# Interface edits in a minibinder against a GNAT family N-acetyltransferase

The target is a GNAT family N-acetyltransferase from a Paracoccaceae bacterium.

Target sequence: MTNPDSSLMLKQATLYDQDKIYRWLACSDATPEMLGPPTFPDAPVPTYEEFCDDYNDEAFLDHGDFRLFLIVVDQEEIGAVSYFIRDQVAELDLWIASKHNWNKGYGSSALITAIGKLKREEKVDILIIRPSARNKRAVASYQKAGFEHYNPDKHDIPQWCLTENLDYEDAVVLVQFVNDPIL

Starting binder sequence: MKRYEIVKKMKKVLEEFKKKNPDIKLEYTAYPGGIYGSFGKVSVKFLDDENDEESKKLKKIIAELQKEKRKAR

The two are predicted to dock like this:
């Protein structure tokens, strides 16, 4: 069921949120669906030290090429969404922290909200998200938000989108062009 | 080598290159590996011509490290 709630909003994450985001990634019932063996041995669950080195104080700035937001629904913080901007491309990432918040349209709604923010505030032409092909639920959710599979006969995107910093061995590239209508 | 250690090595190599070659205009960004990944990402951009021998050496080293990162556990 998809009953989008107009109360879904994005809140700038700060360094005070670091520990909570770690617990969402590593210590929730959602963790095995995206990280770690047996399904995702190529995307191990981080240790706290690894996470804090990665999500250091620069990851929580309210400006720059990388931005990180908490997803808030009815005053509950339910997960996080981020984007990284390079070459007028925004790469998005998304996490809904607990499975009781799944299948309510929150993932798609958060992406649509983040994309709206990107369109208003940043100079980007292309949006990408690069999940594992194994995660069919995530791929379907991203398609609801207007993403489609990259097609080299149709899409011209920077080479780094295809080759650099992939999180999964079977990562797929989903794309959306900022001026394309969402159908 | 773990992906985390490879990322640290890339950052160290890039910083040493910048110190040794201050006239070569290089930018790099290190950013989180995505919310569902534990490893940092490294993006490297040369602002000028990158055909000098030092830049070519750096590109090979970084490309090899990126390849190792994709294969690491």
């Amino acid at each position: 069921m998809t009953n989008p709630d107009s109360s879904l909003m994005l809140k700038q994450a700060t360094l005070y949120d670091q520990d909570k985001i770690y617990r969402w990634l590593a210590c929730s019932d959602a963790t095995p669906e995206m990280l770690g063996p047996p399904t995702f041995p190529d995307a191990p669950v981080p240790t706290y030290e690894e996470f804090c080195d990665d999500y250091n104080d620069e990851a929580f700035l309210d400006h720059g090429d990388f931005r990180l937001f908490l997803i808030v629904v009815d005053q509950e913080e339910i997960g996080a969404v981020s984007y990284f901007i390079r070459d007028q491309v925004a790469e998005l990432d998304l996490w809904i922290a607990s499975k009781h918040n799944w299948n309510k349209g929150y993932g798609s709604s958060a992406l649509i909200t983040a994309i709206g923010k990107l369109k208003r505030e940043e100079k980007v032409d292309i949006l990408i998200i690069r999940p594992s092909a194994r995660n069919k639920r995530a791929v379907a959710s991203y398609q609801k938000a207007g993403f489609e599979h990259y097609n080299p006969d149709k899409h011209d995107i920077p080479q780094w989108c295809l080759t650099e910093n992939l999180d999964y061995e079977d990562a797929v590239v989903l794309v959306q062009f900022v001026n394309d209508p969402i159908l | 080598m773990k992906r985390y250690e490879i990322v640290k090595k890339m950052k160290k190599v890039l910083e040493e290159f910048k110190k040794k070659n201050p006239d070569i205009k290089l930018e790099y960004t290190a950013y989180p590996g995505g919310i569902y990944g534990s490893f940092g990402k490294v993006s490297v951009k040369f602002l000028d011509d990158e055909n000098d021998e030092e830049s070519k050496k750096l590109k090979k080293i970084i490309a090899e490290l990126q390849k190792e990162k994709r294969k690491a556990r």

All structures and binding changes reported here are computed predictions, not laboratory measurements.

## 1. Y31N + I35M

Y31N + I35M is predicted to weaken binding. In the reference, initially the starting binder, Tyr31 lies against target Phe66 and Phe84, and Ile35 nestles among target residues including Val81, Leu94 and Trp95. The mutant cannot be placed reliably. Small, polar asparagine may suit the phenylalanines poorly, but the edits are not separated.

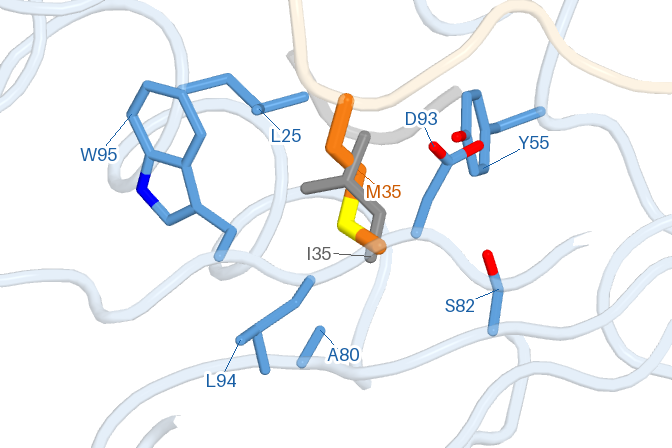
I35M near target Leu25, Tyr55, Leu94 and Trp95, with the old side chain gray, the new one orange and target residues blue. In every panel, a dashed line is a polar contact in that particular model; the discussion ignores those that don't recur across predictions.

## 2. I35V + G37L

I35V + G37L gives a large predicted loss and an uncertain binding position. Valine shortens the buried side chain at binder position 35, while leucine replaces a loop glycine that only grazes target Leu35 and Asp54. The loop may need glycine's small size or backbone freedom.

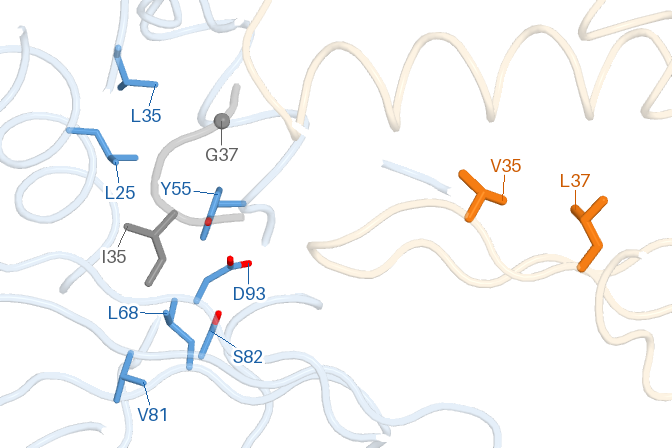
I35V + G37L, overlaid on the earlier design's pose, near target Leu25, Leu35, Tyr55 and Asp93.

## 3. T29W + Y36V

T29W + Y36V comes out far ahead in the prediction and becomes the reference. On the binder's first strand, Thr29 meets only target Phe84, whereas Trp29 also covers target Arg86 and Asp65 and hydrogen-bonds to the latter. A broad ring with an NH donor plausibly suits this partly aromatic, partly charged patch. In the loop, Val36 gives up the tyrosine's contacts with target Leu35 and Tyr168, keeps Met34 and Trp95, and forms a backbone hydrogen bond to Asp93. Either edit could contribute.

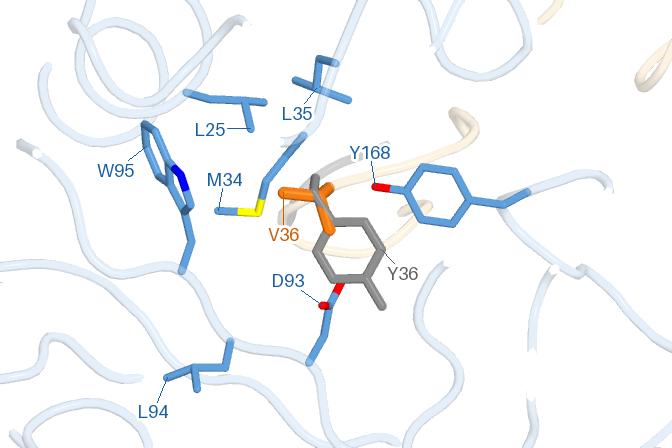
Y36V near target Met34, Leu35, Asp93, Trp95 and Tyr168.

## 4. I35P + F39W

Predicted binding is essentially unchanged by I35P + F39W, and the reference stays. Binder Pro35 retains target Asp93 and Trp95 but loses isoleucine's other hydrophobic contacts and its backbone hydrogen bonds. Binder Trp39 rests on target Pro44 and Pro46, as the phenylalanine does. Both edits may be tolerated, or their effects may cancel.

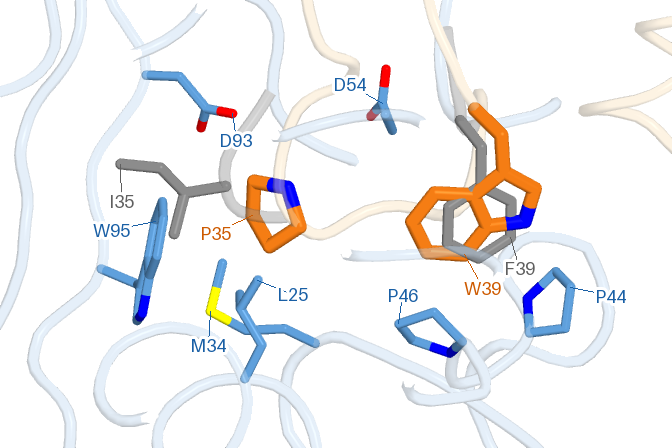
I35P + F39W near target Pro44, Pro46, Asp93 and Trp95.

## 5. P32M + V44Q

P32M + V44Q is predicted to bind much worse, with no dependable model of the complex. In the reference, Pro32 starts the binding loop and sits against target Asp54, Tyr55, Ala59 and Phe66, so flexible methionine may undo both its shape and its fit. Binder Val44 has little target contact, but glutamine there could disturb the second strand.

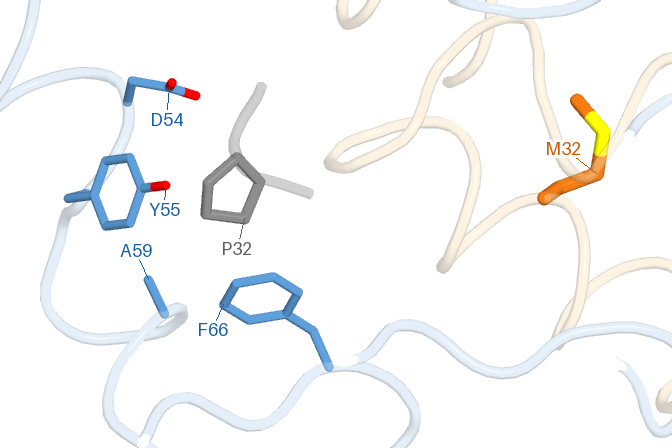
P32M, overlaid on the earlier design's pose, near target Asp54, Tyr55, Ala59 and Phe66.

## 6. W29T + I35P

W29T + I35P produces a predicted loss. Binder Thr29 keeps target Phe84 but no longer reaches Asp65 or Arg86, and Pro35 again meets only target Asp93 and Trp95. Because I35P also appears in the neutral mutant 4, losing Trp29 is the likelier cause, although that mutant additionally carries F39W.

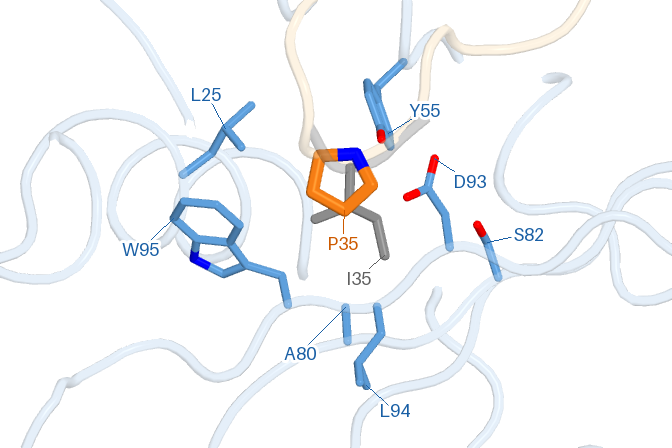
I35P near target Leu25, Tyr55, Asp93, Leu94 and Trp95.

## 7. P32Y + F39I

P32Y + F39I falls far behind in the prediction. Binder Tyr32 keeps target Asp54 and Tyr55 but loses Ala59 and Phe66, and the adjacent Tyr31 also leaves Phe66. Binder Ile39 trades target Pro44 for Glu50 and Asp54 while keeping Pro46. Tyrosine may be too bulky for the proline's niche, and isoleucine lacks a flat face to set against the target's prolines.

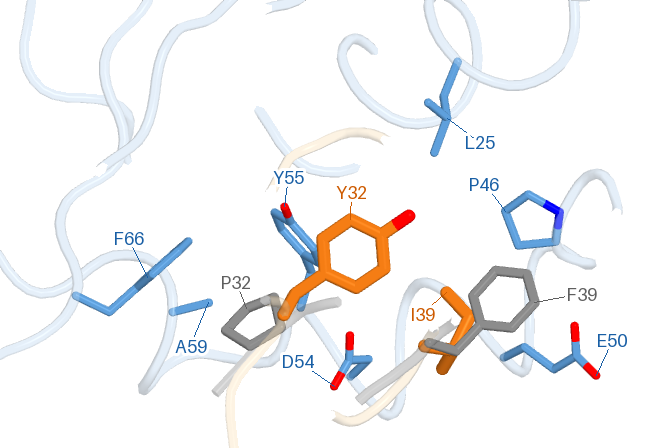
P32Y + F39I near target Pro46, Glu50, Asp54, Tyr55, Ala59 and Phe66.

## 8. Y31L + V44G

Y31L + V44G is predicted to weaken binding sharply, leaving the binder's placement unresolved. Leucine removes the ring that faces target Phe66 and Phe84. Glycine, a poor strand former, replaces a binder valine that only brushes target Arg86 and Glu164, so any harm at that position may come through the fold.

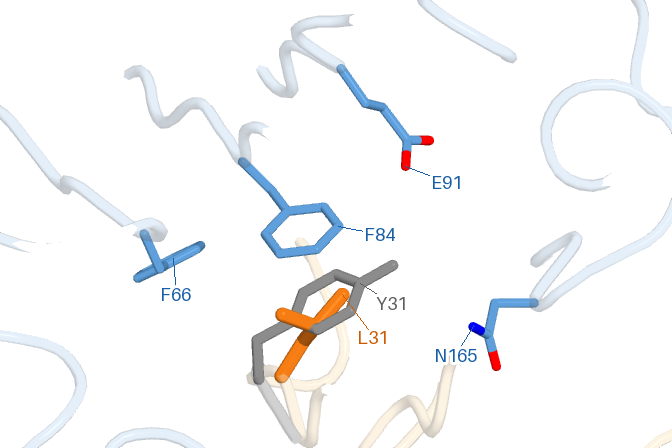
Y31L near target Phe66, Phe84, Glu91 and Asn165.

## 9. G37N + K41S

With G37N + K41S, the binder is predicted to bind worse. Its Asn37 adds a hydrogen bond to the backbone of target Asp167. On the second strand, however, Ser41 loses the lysine's salt bridge to that residue and its hydrogen bond to the target Asn165 backbone. These losses, or reduced loop freedom, may outweigh both the new bond and the removal of a positive charge near target Arg130.

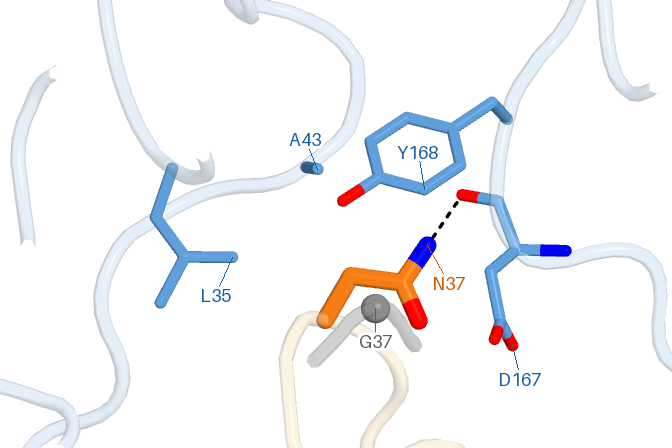
G37N near target Leu35, Ala43, Asp167 and Tyr168.

## 10. P32V + G37F

A large predicted loss follows P32V + G37F, and no reliable arrangement emerges. Valine lacks the ring constraint of binder Pro32, while phenylalanine adds bulk where binder Gly37 skims target Leu35, Ala43 and Asp167. Both positions also change in earlier unfavorable mutants, which suggests that the loop's shape matters.

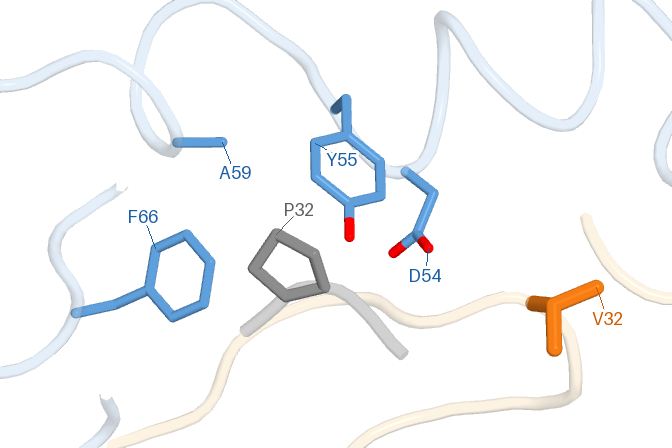
P32V, overlaid on the earlier design's pose, near target Asp54, Tyr55, Ala59 and Phe66.

## 11. I35V + S38G

I35V + S38G is predicted to strengthen binding and is carried forward as the reference. Binder Val35 lies against target Met34 and Asp93, giving up most of isoleucine's contacts. Binder Gly38 exchanges serine's hydrogen bonds to target Asp167 for a backbone bond to Asp54. Contacts alone do not explain the gain, though glycine may let the loop settle more comfortably. The acceptance of I35V here points toward G37L as the liability in mutant 2, albeit in a different background.

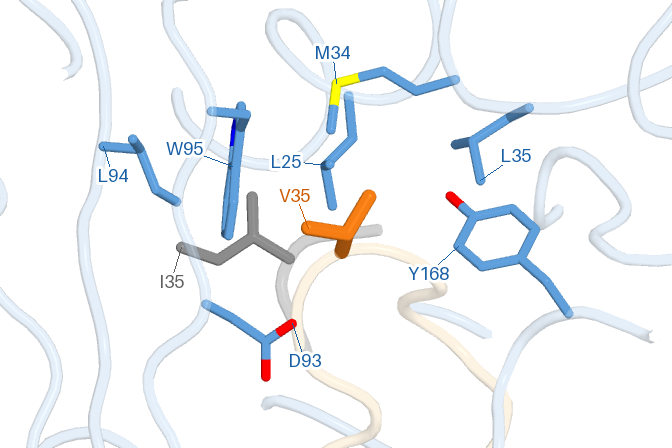
I35V near target Leu25, Met34, Asp93 and Trp95.

## 12. G34A + G40D

G34A + G40D comes out far behind in the prediction. Binder Ala34 loses the glycine's backbone hydrogen bond to target Tyr55. Binder Asp40 keeps its backbone bond to target Asp54 but brings a negative charge beside it, and Gly38 loses its own bond to that residue. Repulsion and a distorted loop are both plausible causes.

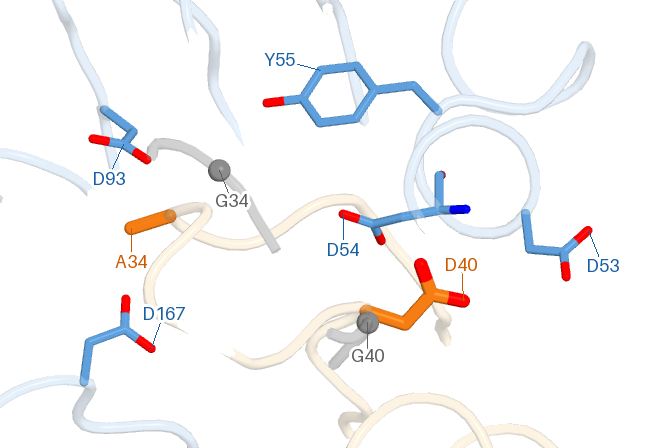
G34A + G40D near target Asp53, Asp54, Tyr55, Asp93 and Asp167.

## 13. S43G + K45L

The predicted loss for S43G + K45L is large. Glycine removes the hydrogen bonds from binder Ser43 to target Arg86 and Glu164, and leucine removes the salt bridge from binder Lys45 to target Asp87. Binder Trp29 also parts from target Asp65. This charged surface appears to need polar partners on the second strand.

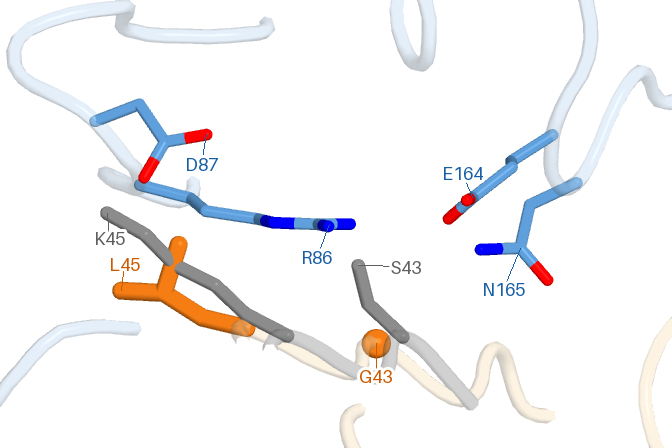
S43G + K45L near target Arg86, Asp87, Glu164 and Asn165.

## 14. Y31I + K41N

Y31I + K41N is predicted to bind far worse. Binder Ile31 still touches target Phe66 and Phe84, although without an aromatic ring. Neutral Asn41 stays against target Asn165 but loses the lysine's salt bridges to Glu91 and Asp167. Together with mutant 9, this suggests a need for positive charge there, though neither mutant isolates it.

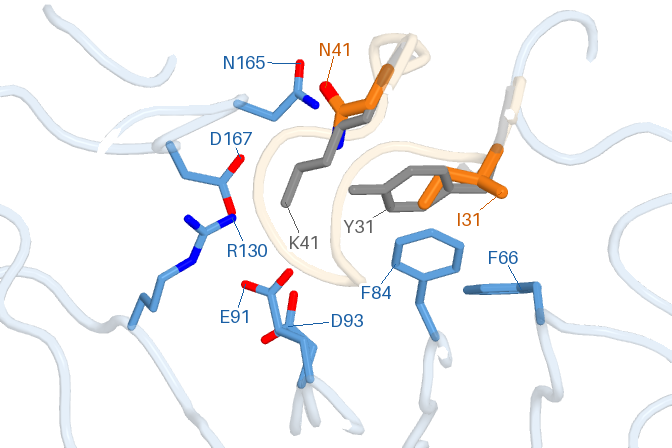
Y31I + K41N near target Phe66, Phe84, Glu91, Asn165 and Asp167.

## 15. S43R + R70E

S43R + R70E is predicted to weaken binding greatly, and the complex is too uncertain to assign contacts. Arginine puts a long, positive side chain where binder Ser43 bonds to target Arg86 and Glu164, risking crowding and repulsion from Arg86. Binder Arg70, in the second helix, has no persistent target contact, but reversing its charge could disfavor this largely acidic site.

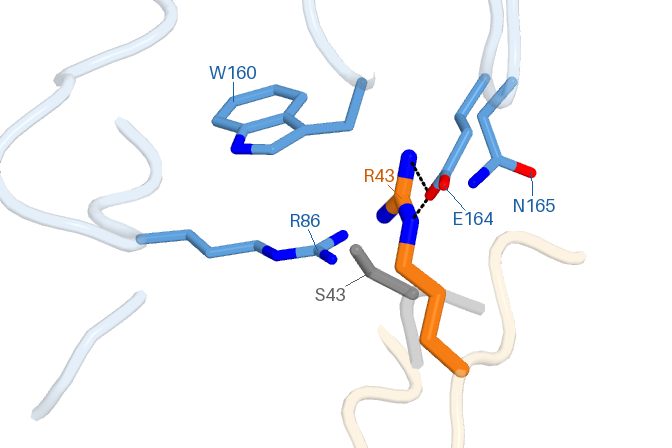
S43R near target Arg86, Trp160, Glu164 and Asn165.

## 16. R3N + N21H

R3N + N21H yields a predicted gain and becomes the reference. In the binder's first helix, Asn3 drops the arginine's contact with target Pro44, while loop position 21 has no lasting target contact before or after. Elsewhere, binder Tyr31 gains a hydrogen bond to target Asn165, but Lys69 loses one, and Lys8 loses its salt bridge to target Asp53. These shifts offer no clear explanation.

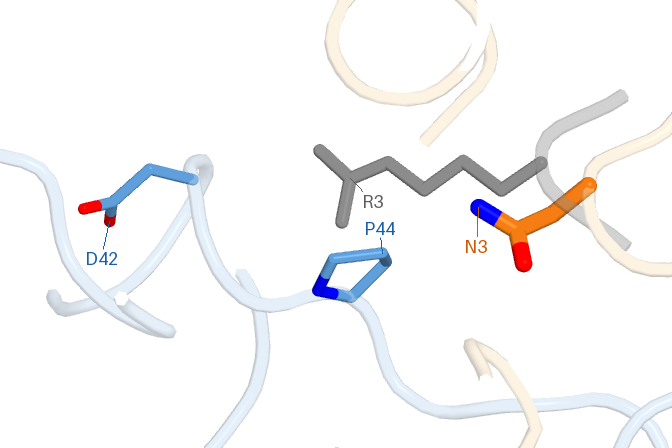
R3N near target Asp42 and Pro44.

## 17. Y4L + Q66A

Y4L + Q66A comes out about level in the prediction, so the reference is retained. Binder Leu4 touches target Asp53 as the tyrosine does, and Ala66 gives up only a glancing contact with target Asn165. Both helical positions appear peripheral.

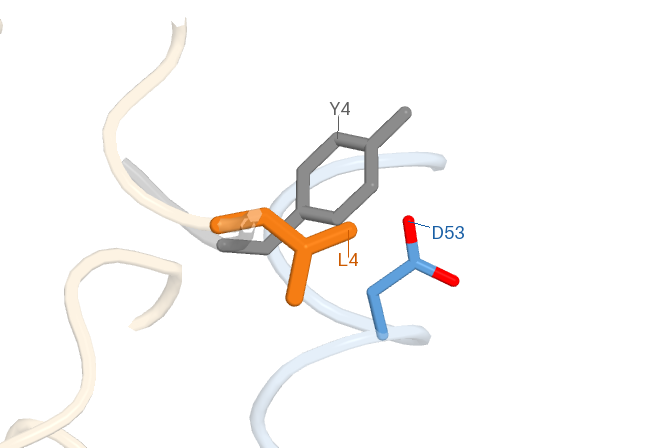
Y4L near target Asp53.

## 18. F39A + V44P

F39A + V44P brings a large predicted loss. Binder Ala39 loses the phenylalanine's contacts with target Pro44, Pro46 and Glu50, along with its backbone hydrogen bond to Asp54. Proline at binder position 44 lacks an amide NH and may disrupt the strand, whose Lys45 loosens against target Asp87. Either edit could be responsible.

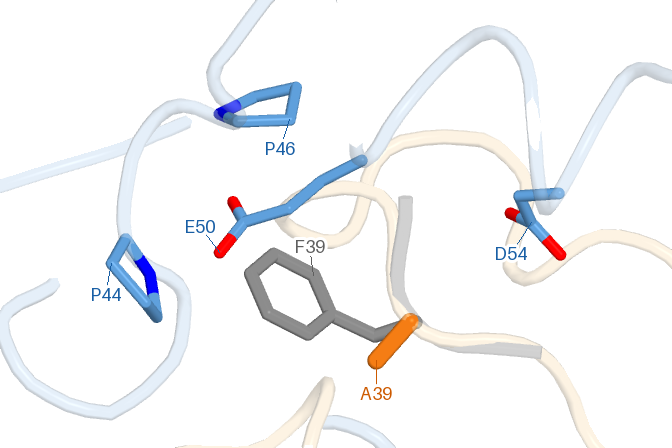
F39A near target Pro44, Pro46, Glu50 and Asp54.

## Final design and what the predictions favor

The best design is mutant 16, which carries R3N + N21H + T29W + I35V + Y36V + S38G. It is predicted to bind far better than the starting binder, with a confidently modelled interface.

Final binder sequence: MKNYEIVKKMKKVLEEFKKKHPDIKLEYWAYPGGVVGGFGKVSVKFLDDENDEESKKLKKIIAELQKEKRKAR

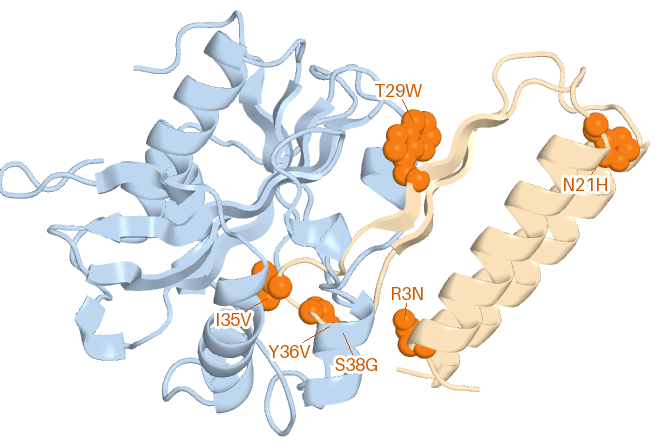
The final complex, with the target pale blue, the binder pale orange and side chains that differ from the start shown as orange spheres.

Because every mutant pairs edits, preferences at single positions remain inferences. The predictions favor aromatic residues on the binder's first strand: Trp29 against target Asp65, Phe84 and Arg86, and Tyr31 against target Phe66 and Phe84.

In the loop, they favor Pro32 beside target Tyr55, Ala59 and Phe66, compact hydrophobic residues at 35 and 36, and an aromatic ring at 39 over target Pro44 and Pro46. Binder glycines 33, 34, 38 and 40 make backbone hydrogen bonds to target Asp54 or Tyr55, and Gly37 is also worth keeping.

On the second strand, the favored pattern is Lys41 near target Asp167, small polar Ser43 between target Arg86 and Glu164, and Lys45 opposite target Asp87. Binder Val44 makes little contact, yet every mutant replacing it shows a large predicted loss, so it may support the strand.

The predictions argue against replacing binder Pro32 or the aromatic rings, adding side chains at 34 or 37, placing an acid beside target Asp54, putting arginine at 43, or removing the strand's lysines.